# Designing a minibinder against an actinomycete acyl carrier protein

The target was an acyl carrier protein from Actinomycetes, or possibly one domain of it. Proteins of this family carry growing acyl chains between biosynthetic enzymes.

Target sequence: MTTDPVTTTPRTPRLTPEQVLDIVGAELRAELRLEEHALTAGDHLDLLPGADSVRLMRVIAALERRYDIEFDDEEIRTAETVGDLGTLLIAGLGEAGSGR

Starting minibinder, 81 residues: PSDKELLEEAKKILEEFFEKEGSKPGVRIEQKGDKITITFDVPYESPKVKEIIKLLKRIINIFGIKSASELLKVVKKLVAQ

This is the structural model for those sequences.
Amino acid sequence: MTTDPVTTTPRTPRLTPEQVLDIVGAELRAELRLEEHALTAGDHLDLLPGADSVRLMRVIAALERRYDIEFDDEEIRTAETVGDLGTLLIAGLGEAGSGR
Amino acid sequence: PSDKELLEEAKKILEEFFEKEGSKPGVRIEQKGDKITITFDVPYESPKVKEIIKLLKRIINIFGIKSASELLKVVKKLVAQ
């Protein structure tokens, strides 16, 4: 039998790490009212000024709404840093691409 | 204030919010012994109520709510926006 062609190019995220950080950072600043606050991937979410479970969950919901995706609750629960939210977004976008 | 009074205040706040959005029949609270069950039945045409219930359920599932005082704080914040 003929061999299959090489078509196994993995799906890559369309967002760069910089773009991902900008996106989640903008949502965090808007929800927590952190005007001009510099956010880095290593910043812990629960230590951000104004952070609480409601506001952080609103950020999650805003990202889900903006990108038409649904994050997994266990992955949300384990996200500790701004960078972890970025990883969550990248993972959600990969899954949504397969389901459209 | 007692835990019971705090829970009743939280319920009242949710009910007032739902009534403002036209979704009063969407909330039932039952007590069976030492367990409190909150049931939400949200009409499709009330997206604000649907979002609040979804957020509350996820906060409970993901972060937990360990006291009546904590529940009241969460409810107040959810309906304030």

The site was mostly helical. On the target, Val54, Leu56, Met57 and Ile76 offered nonpolar surface beside Ser53, bordered by acidic residues (Asp52, Glu64, Glu70, Asp73) and arginines (Arg55, Arg58, Arg65, Arg77). The binder met this surface mainly with its second and third helices.

All structures and changes in binding described here came from computation, not measurement. Substitutions always refer to the binder, and each candidate was built on, and compared with, the best design so far.

## The nonpolar patch around target Val54 and Met57

When introduced into the starting binder, Ile62Met and Leu78Gln were predicted to impair binding severely. Binder Ile62 had rested against target Asp73, Ile76 and Arg77, while binder Leu78 had covered target Val54. The candidate could not be placed reliably on the target. A more flexible chain at 62 or a polar amide against valine could have been responsible.

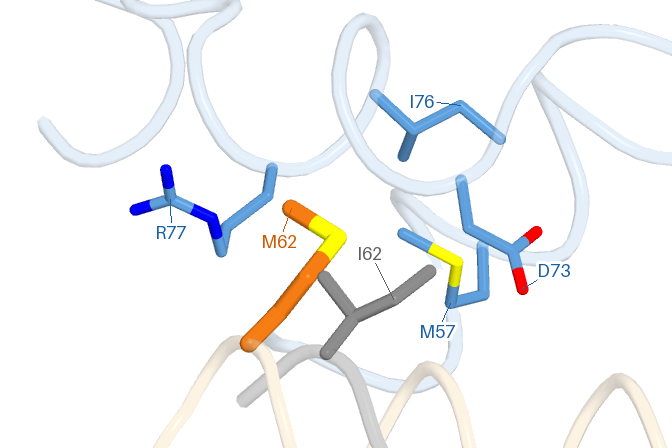
Ile62Met near target Met57, Asp73, Ile76 and Arg77, with the old side chain gray, the new one orange and target residues blue. The close-ups each come from a single predicted structure, whose polar contacts are dashed; the discussion ignores those that don't recur across predictions.

With Ile52Leu and Ile59Ala installed, the binder was far inferior in the model. Binder residue 52 gave up only a glancing contact with target Arg58. Binder Ile59, however, had spanned target Ser53, Val54 and Met57, and alanine reached only Met57. That lost packing seemed the likelier cause.

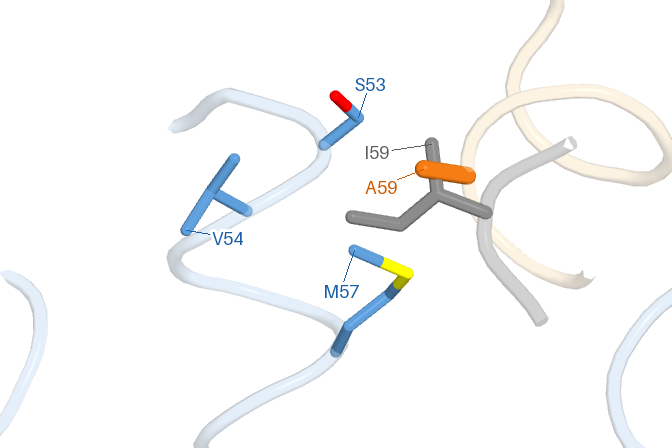
Ile59Ala beside target Ser53, Val54 and Met57.

Predicted affinity for the Ile59Val, Leu78Met variant stayed about the same, so it was not adopted. Valine kept target Ser53 and Met57 but lost Val54. Methionine reproduced leucine's packing on target Val54 and its backbone hydrogen bond to target Arg58. Both positions apparently tolerated a similar hydrophobic residue.

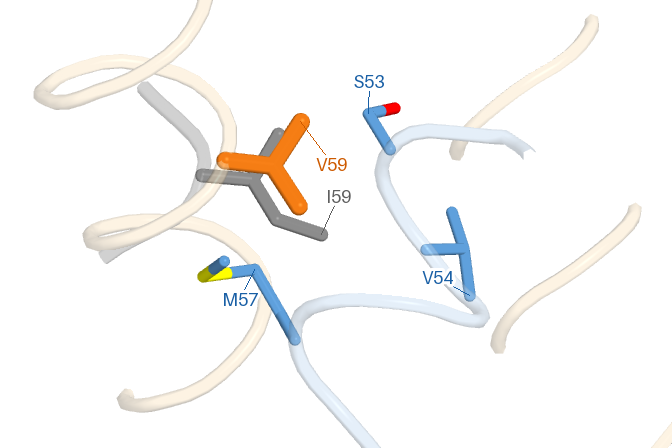
Ile59Val beside target Ser53, Val54 and Met57.

The prediction suggested that Glu51Leu, Lys54Ala, Leu55Asn and Ile59Ala left affinity much lower. No dependable complex emerged. Leucine could not replace binder Glu51's salt bridge to target Arg65, and binder Lys54 had lightly touched target Glu64. The other substitutions weakened the nonpolar character or reach of side chains that had covered target Met57. Their separate effects were unresolved.

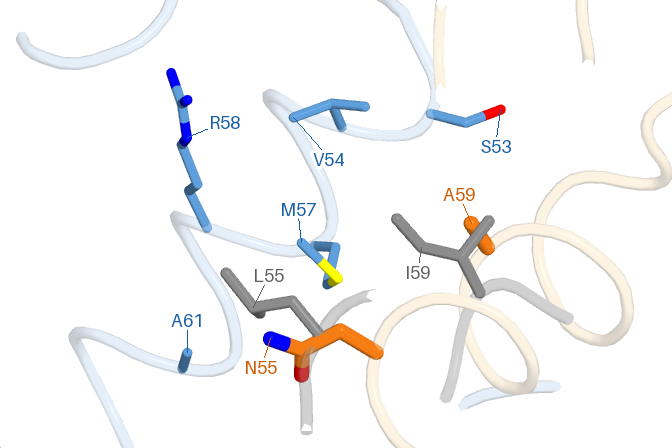
Ile59Ala and Leu55Asn near target Ser53, Val54, Met57, Arg58 and Ala61.

Introducing Ile59Glu, Ile62His, Phe63Tyr and Leu78Tyr greatly impaired modelled binding. The tyrosines kept their predecessors' contacts. Binder Glu59 hydrogen-bonded to target Ser53 but let go of Val54 and Met57. Binder His62 left target Asp73 and Ile76, lying against Met57 and Arg77 and bonding to the latter's backbone. The new hydrogen bonds probably did not repay the lost nonpolar packing.

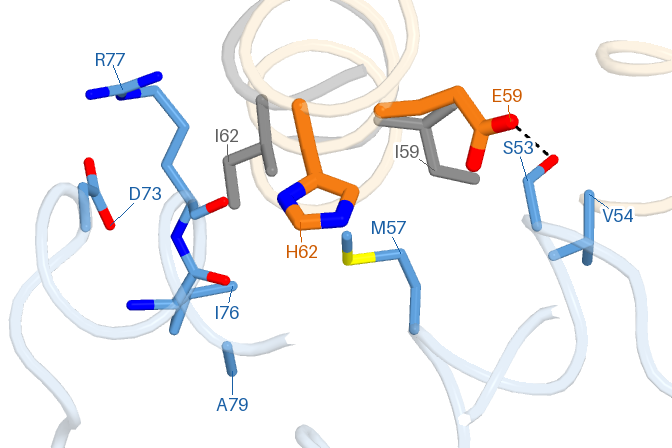
Ile62His and Ile59Glu among target Ser53, Val54, Met57, Asp73, Ile76 and Arg77.

## The rim and outer surface

With Ile52Tyr and Gln81Glu installed, the binder was predicted to be roughly equivalent and was set aside. Tyrosine merely grazed target Arg58, as isoleucine had. Binder Gln81 had leaned on that arginine, whereas glutamate only brushed it and target Glu31, forming no salt bridge. Contacts from binder Ile59, Asn61 and Val74 also slipped without evident cost.

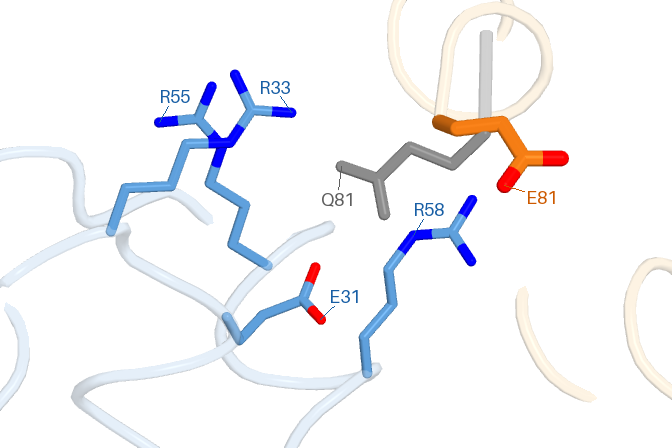
Gln81Glu near target Glu31, Arg33, Arg55 and Arg58.

Predicted affinity for the Ile52Leu, Gly64Glu variant went up, making it the best design so far. Binder Leu52 had no lasting target contact, and binder Glu64 just reached target Arg77, where glycine had offered nothing. Binder Phe63 gained packing on target Leu56, while binder Asn61 lost its hydrogen bond to target Asp73. An acid near arginine might have helped, but these contacts explained the gain only weakly.

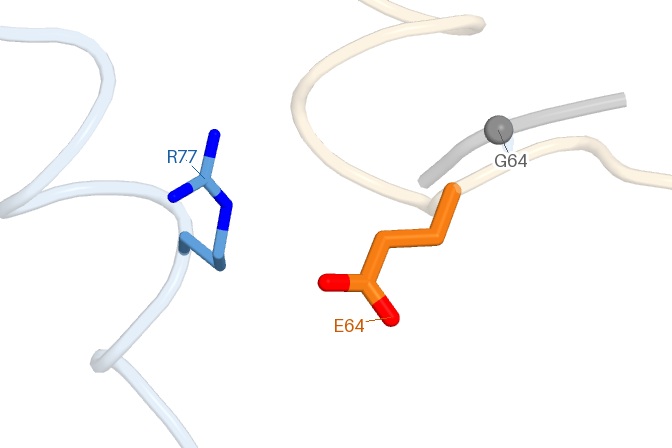
Gly64Glu beside target Arg77.

It seemed from the model that Lys54Arg, Lys57Gln, Ser69Glu and Gln81Leu left affinity higher, and all were carried forward. Binder Lys54 had only skimmed target Glu64 and Glu70, but arginine formed salt bridges with both. Binder Leu81 lay against target Arg55 as well as Arg58, plausibly using the hydrocarbon parts of their side chains. Binder residues 57 and 69 stayed clear of the target. The new contacts suggested where the benefit arose, though no substitution was isolated.

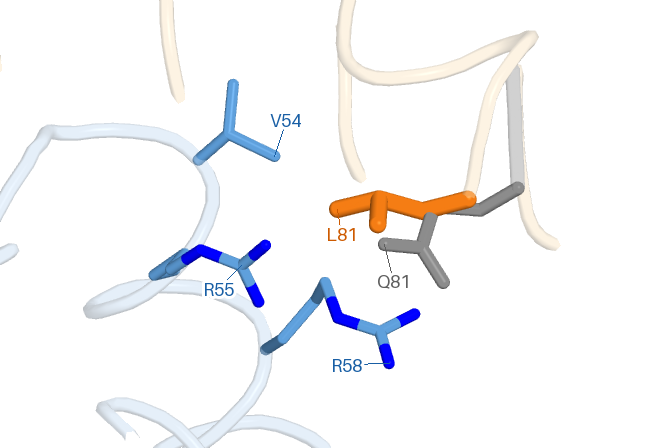
Gln81Leu near target Val54, Arg55 and Arg58.

When introduced into this binder, Pro25Lys and Pro43Glu had essentially no effect on predicted binding and were not kept. Both lay in binder loops with no persistent target contact before or after.

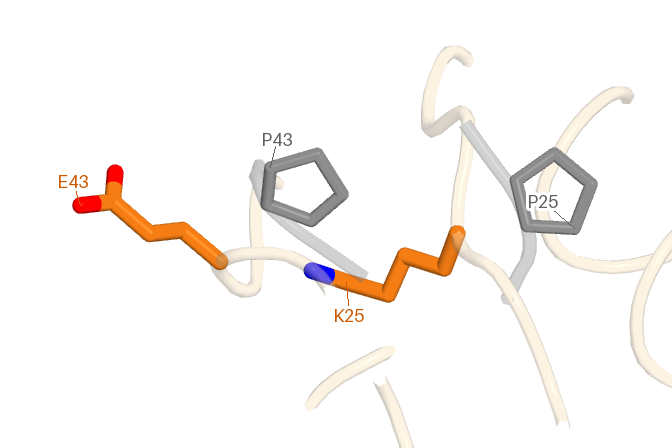
Pro25Lys and Pro43Glu, with no target residue near enough to draw.

## Target Asp52, Val54 and the binder's loops

With Val74Tyr and Lys77Val installed, the binder was computed to be far inferior. Binder Val74 and Lys77 had both packed against target Val54, and the lysine had also formed a salt bridge with target Asp52. The candidate had no trustworthy placement. Valine could not supply that charge, and tyrosine may have been too bulky at 74.

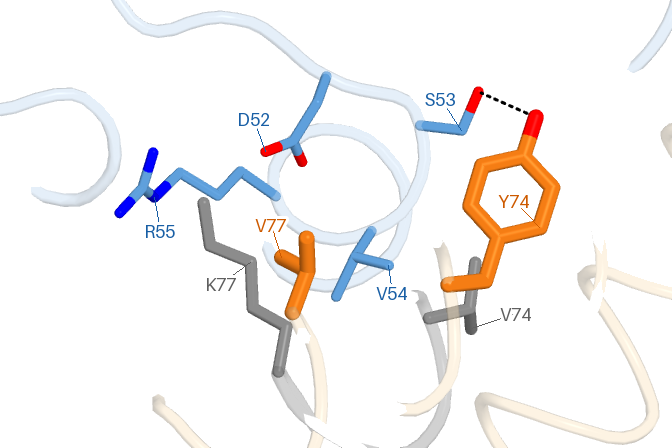
Lys77Val and Val74Tyr near target Asp52, Ser53, Val54 and Arg55.

Predicted affinity for the Glu64Ile, Leu78Phe variant stayed about level, leaving the best design so far unchanged. Isoleucine sat more fully against target Arg77 than glutamate had. Phenylalanine barely reached target Val54, which lost contact with binder Val74 but gained binder Leu81. These shifts may have offset each other, and a negative charge at binder position 64 appeared dispensable.

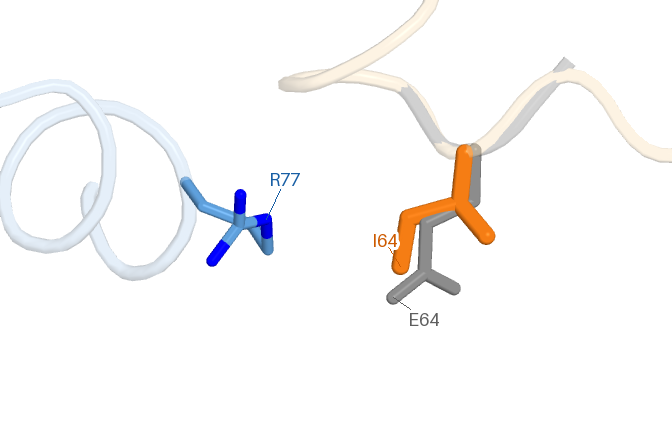
Glu64Ile beside target Arg77.

The calculation suggested that Val42Glu and Pro43Glu left affinity higher, and this candidate became the best design so far. Neither binder loop position touched the target consistently before or after, and binder Arg54 lost its salt bridge to target Glu70. The contacts did not explain the gain. Pro43Glu had earlier been in a neutral pair, which hinted at Val42Glu or the combination.

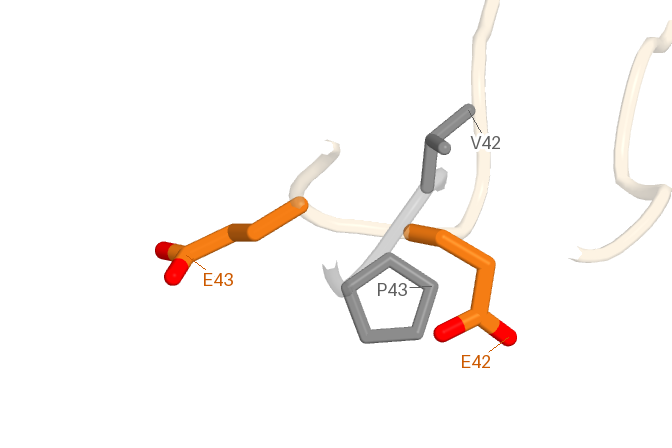
Val42Glu and Pro43Glu, with no target residue close enough to show.

## The target's arginines and the adjoining patch

Introducing Glu51Arg, Leu55Asn, Ile62Val and Leu81Gly sharply impaired predicted binding. Binder Arg51 put a positive charge beside target Arg65, where there had been a salt bridge. Glycine lost target Arg55 and hardly touched Arg58. Binder Val62 kept all of isoleucine's partners, and residue 55 remained in only light contact. Repulsion and lost terminal packing were the likelier causes, despite a restored bridge from binder Arg54 to target Glu70.

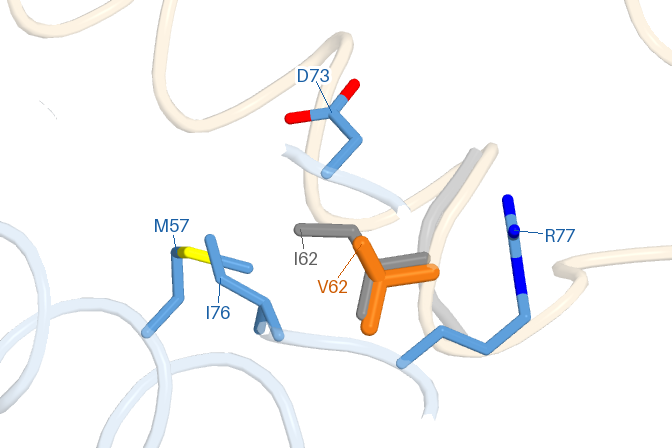
Ile62Val among target Met57, Asp73, Ile76 and Arg77.

With Glu51Ser and Leu81Ile installed, the binder was much inferior in the prediction. Serine lost the salt bridge to target Arg65, and isoleucine kept target Arg58 but not Arg55. Binder Arg54 also lost its bridge to target Glu64. No repelling charge had been added, so missing interactions may have been enough to cause the drop.

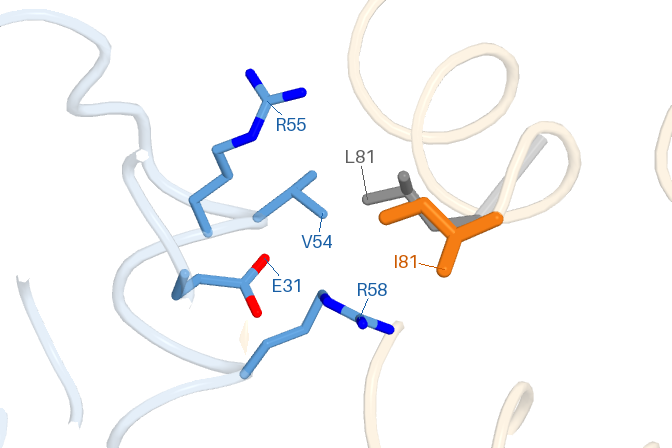
Leu81Ile near target Glu31, Val54, Arg55 and Arg58.

Predicted affinity for the Ile59Ala, Phe63Ile variant fell steeply. Binder Ile59 had covered target Ser53, Val54 and Met57, with binder Phe63 also against Ser53. Once both were made smaller, the model found no convincing arrangement. This fitted a need for nonpolar bulk here, although alanine at 59 was never tested alone.

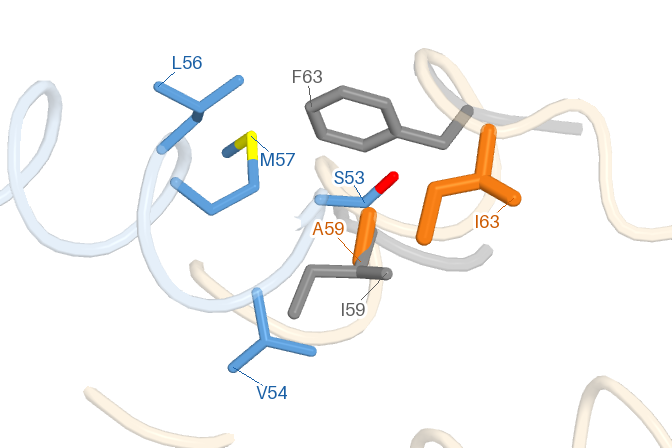
Ile59Ala and Phe63Ile near target Ser53, Val54, Leu56 and Met57.

It appeared from the model that Leu55Tyr, Ile62Gln, Lys77Ile and Leu81Asp left affinity far lower. The complex became too uncertain to read. Binder Leu55 had only brushed the target, but Ile62 had covered target Met57 and Ile76, Lys77 had paired with target Asp52, and Leu81 had lain along target Arg55 and Arg58. Making the packing residues polar and removing the lysine's charge could each have contributed.

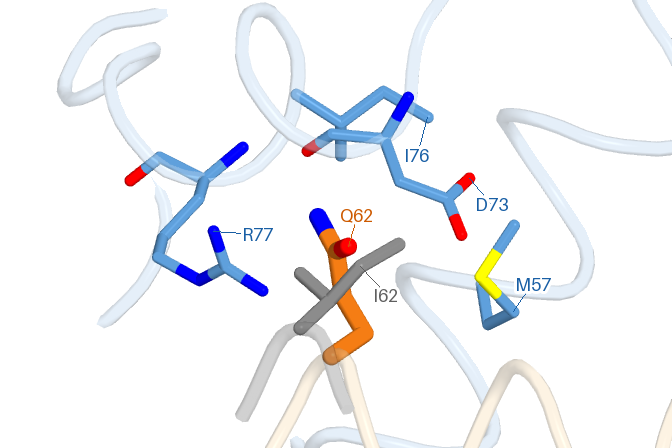
Ile62Gln, with the variant laid onto the earlier design's pose, near target Met57, Asp73, Ile76 and Arg77.

When introduced into this binder, Glu21Ser and Lys77Glu were predicted to impair binding heavily. Binder residue 21 lay away from the interface. Binder Glu77 still packed on target Val54 but lost the salt bridge to Asp52. Although lysine had sat near the like charge of target Arg55, glutamate formed no bridge there. The binder also lost Glu51's pairing with target Arg65 and Leu81's contact with target Arg55. Pairing with the aspartate seemed to matter more than avoiding the arginine.

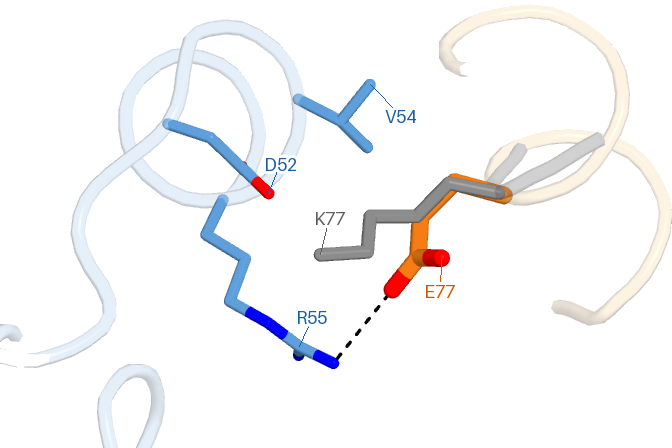
Lys77Glu near target Asp52, Val54 and Arg55.

With Lys11Val, Val49Thr, Glu64Gly and Leu81Gln installed, the modelled binder was far inferior and had no reliable position on the target. Binder residues 11 and 49 had made no lasting target contact. The other substitutions restored starting residues, giving up a light touch on target Arg77 and leucine's packing against target Arg55 and Arg58. Those reversals, or effects on the binder's fold, could have explained the result.

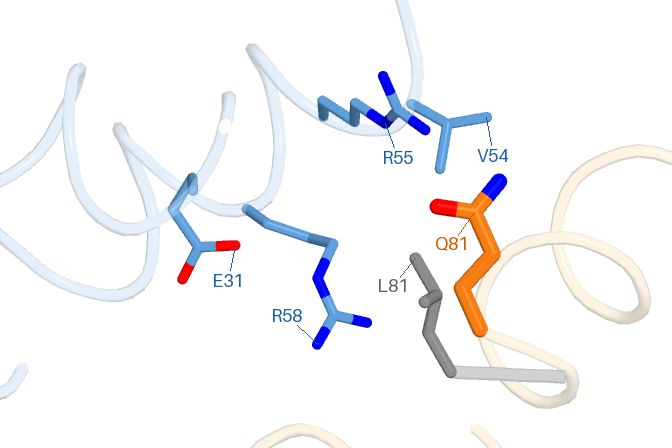
Leu81Gln near target Glu31, Val54, Arg55 and Arg58.

## What the target favored

The best design overall carried Val42Glu, Pro43Glu, Ile52Leu, Lys54Arg, Lys57Gln, Gly64Glu, Ser69Glu and Gln81Leu. It was predicted to bind far better than the start, with a confidently modelled interface.

Final sequence: PSDKELLEEAKKILEEFFEKEGSKPGVRIEQKGDKITITFDEEYESPKVKELIRLLQRIINIFEIKSAEELLKVVKKLVAL

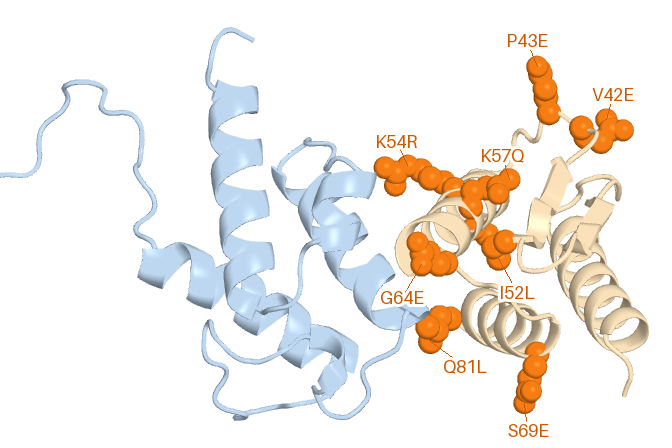
The final complex, with the target pale blue, the binder pale orange and side chains differing from the start as orange spheres.

The predictions favored a nonpolar center, with binder Ile59, Ile62, Phe63, Val74 and Leu78 covering target Ser53, Val54, Met57 and Ile76. Valine at 59, and methionine or phenylalanine at 78, were tolerated in the pairs tried. Leucine at binder position 81 suited the flanks of target Arg55 and Arg58.

Around that center, they favored complementary charges: binder Glu51 for target Arg65, binder Arg54 for target Glu64, and binder Lys77 for target Asp52. Binder Arg58, never substituted, bridged target Glu64 and Asp73 and bonded to the backbone of target Phe71. Binder Asn61 hydrogen-bonded to target Asp73 and Arg77.

The predictions argued against alanine at binder position 59, polar residues at 59 or 62, and removing or reversing the charges at 51 and 77. Because substitutions always came in groups, these preferences remained inferences from recurring patterns.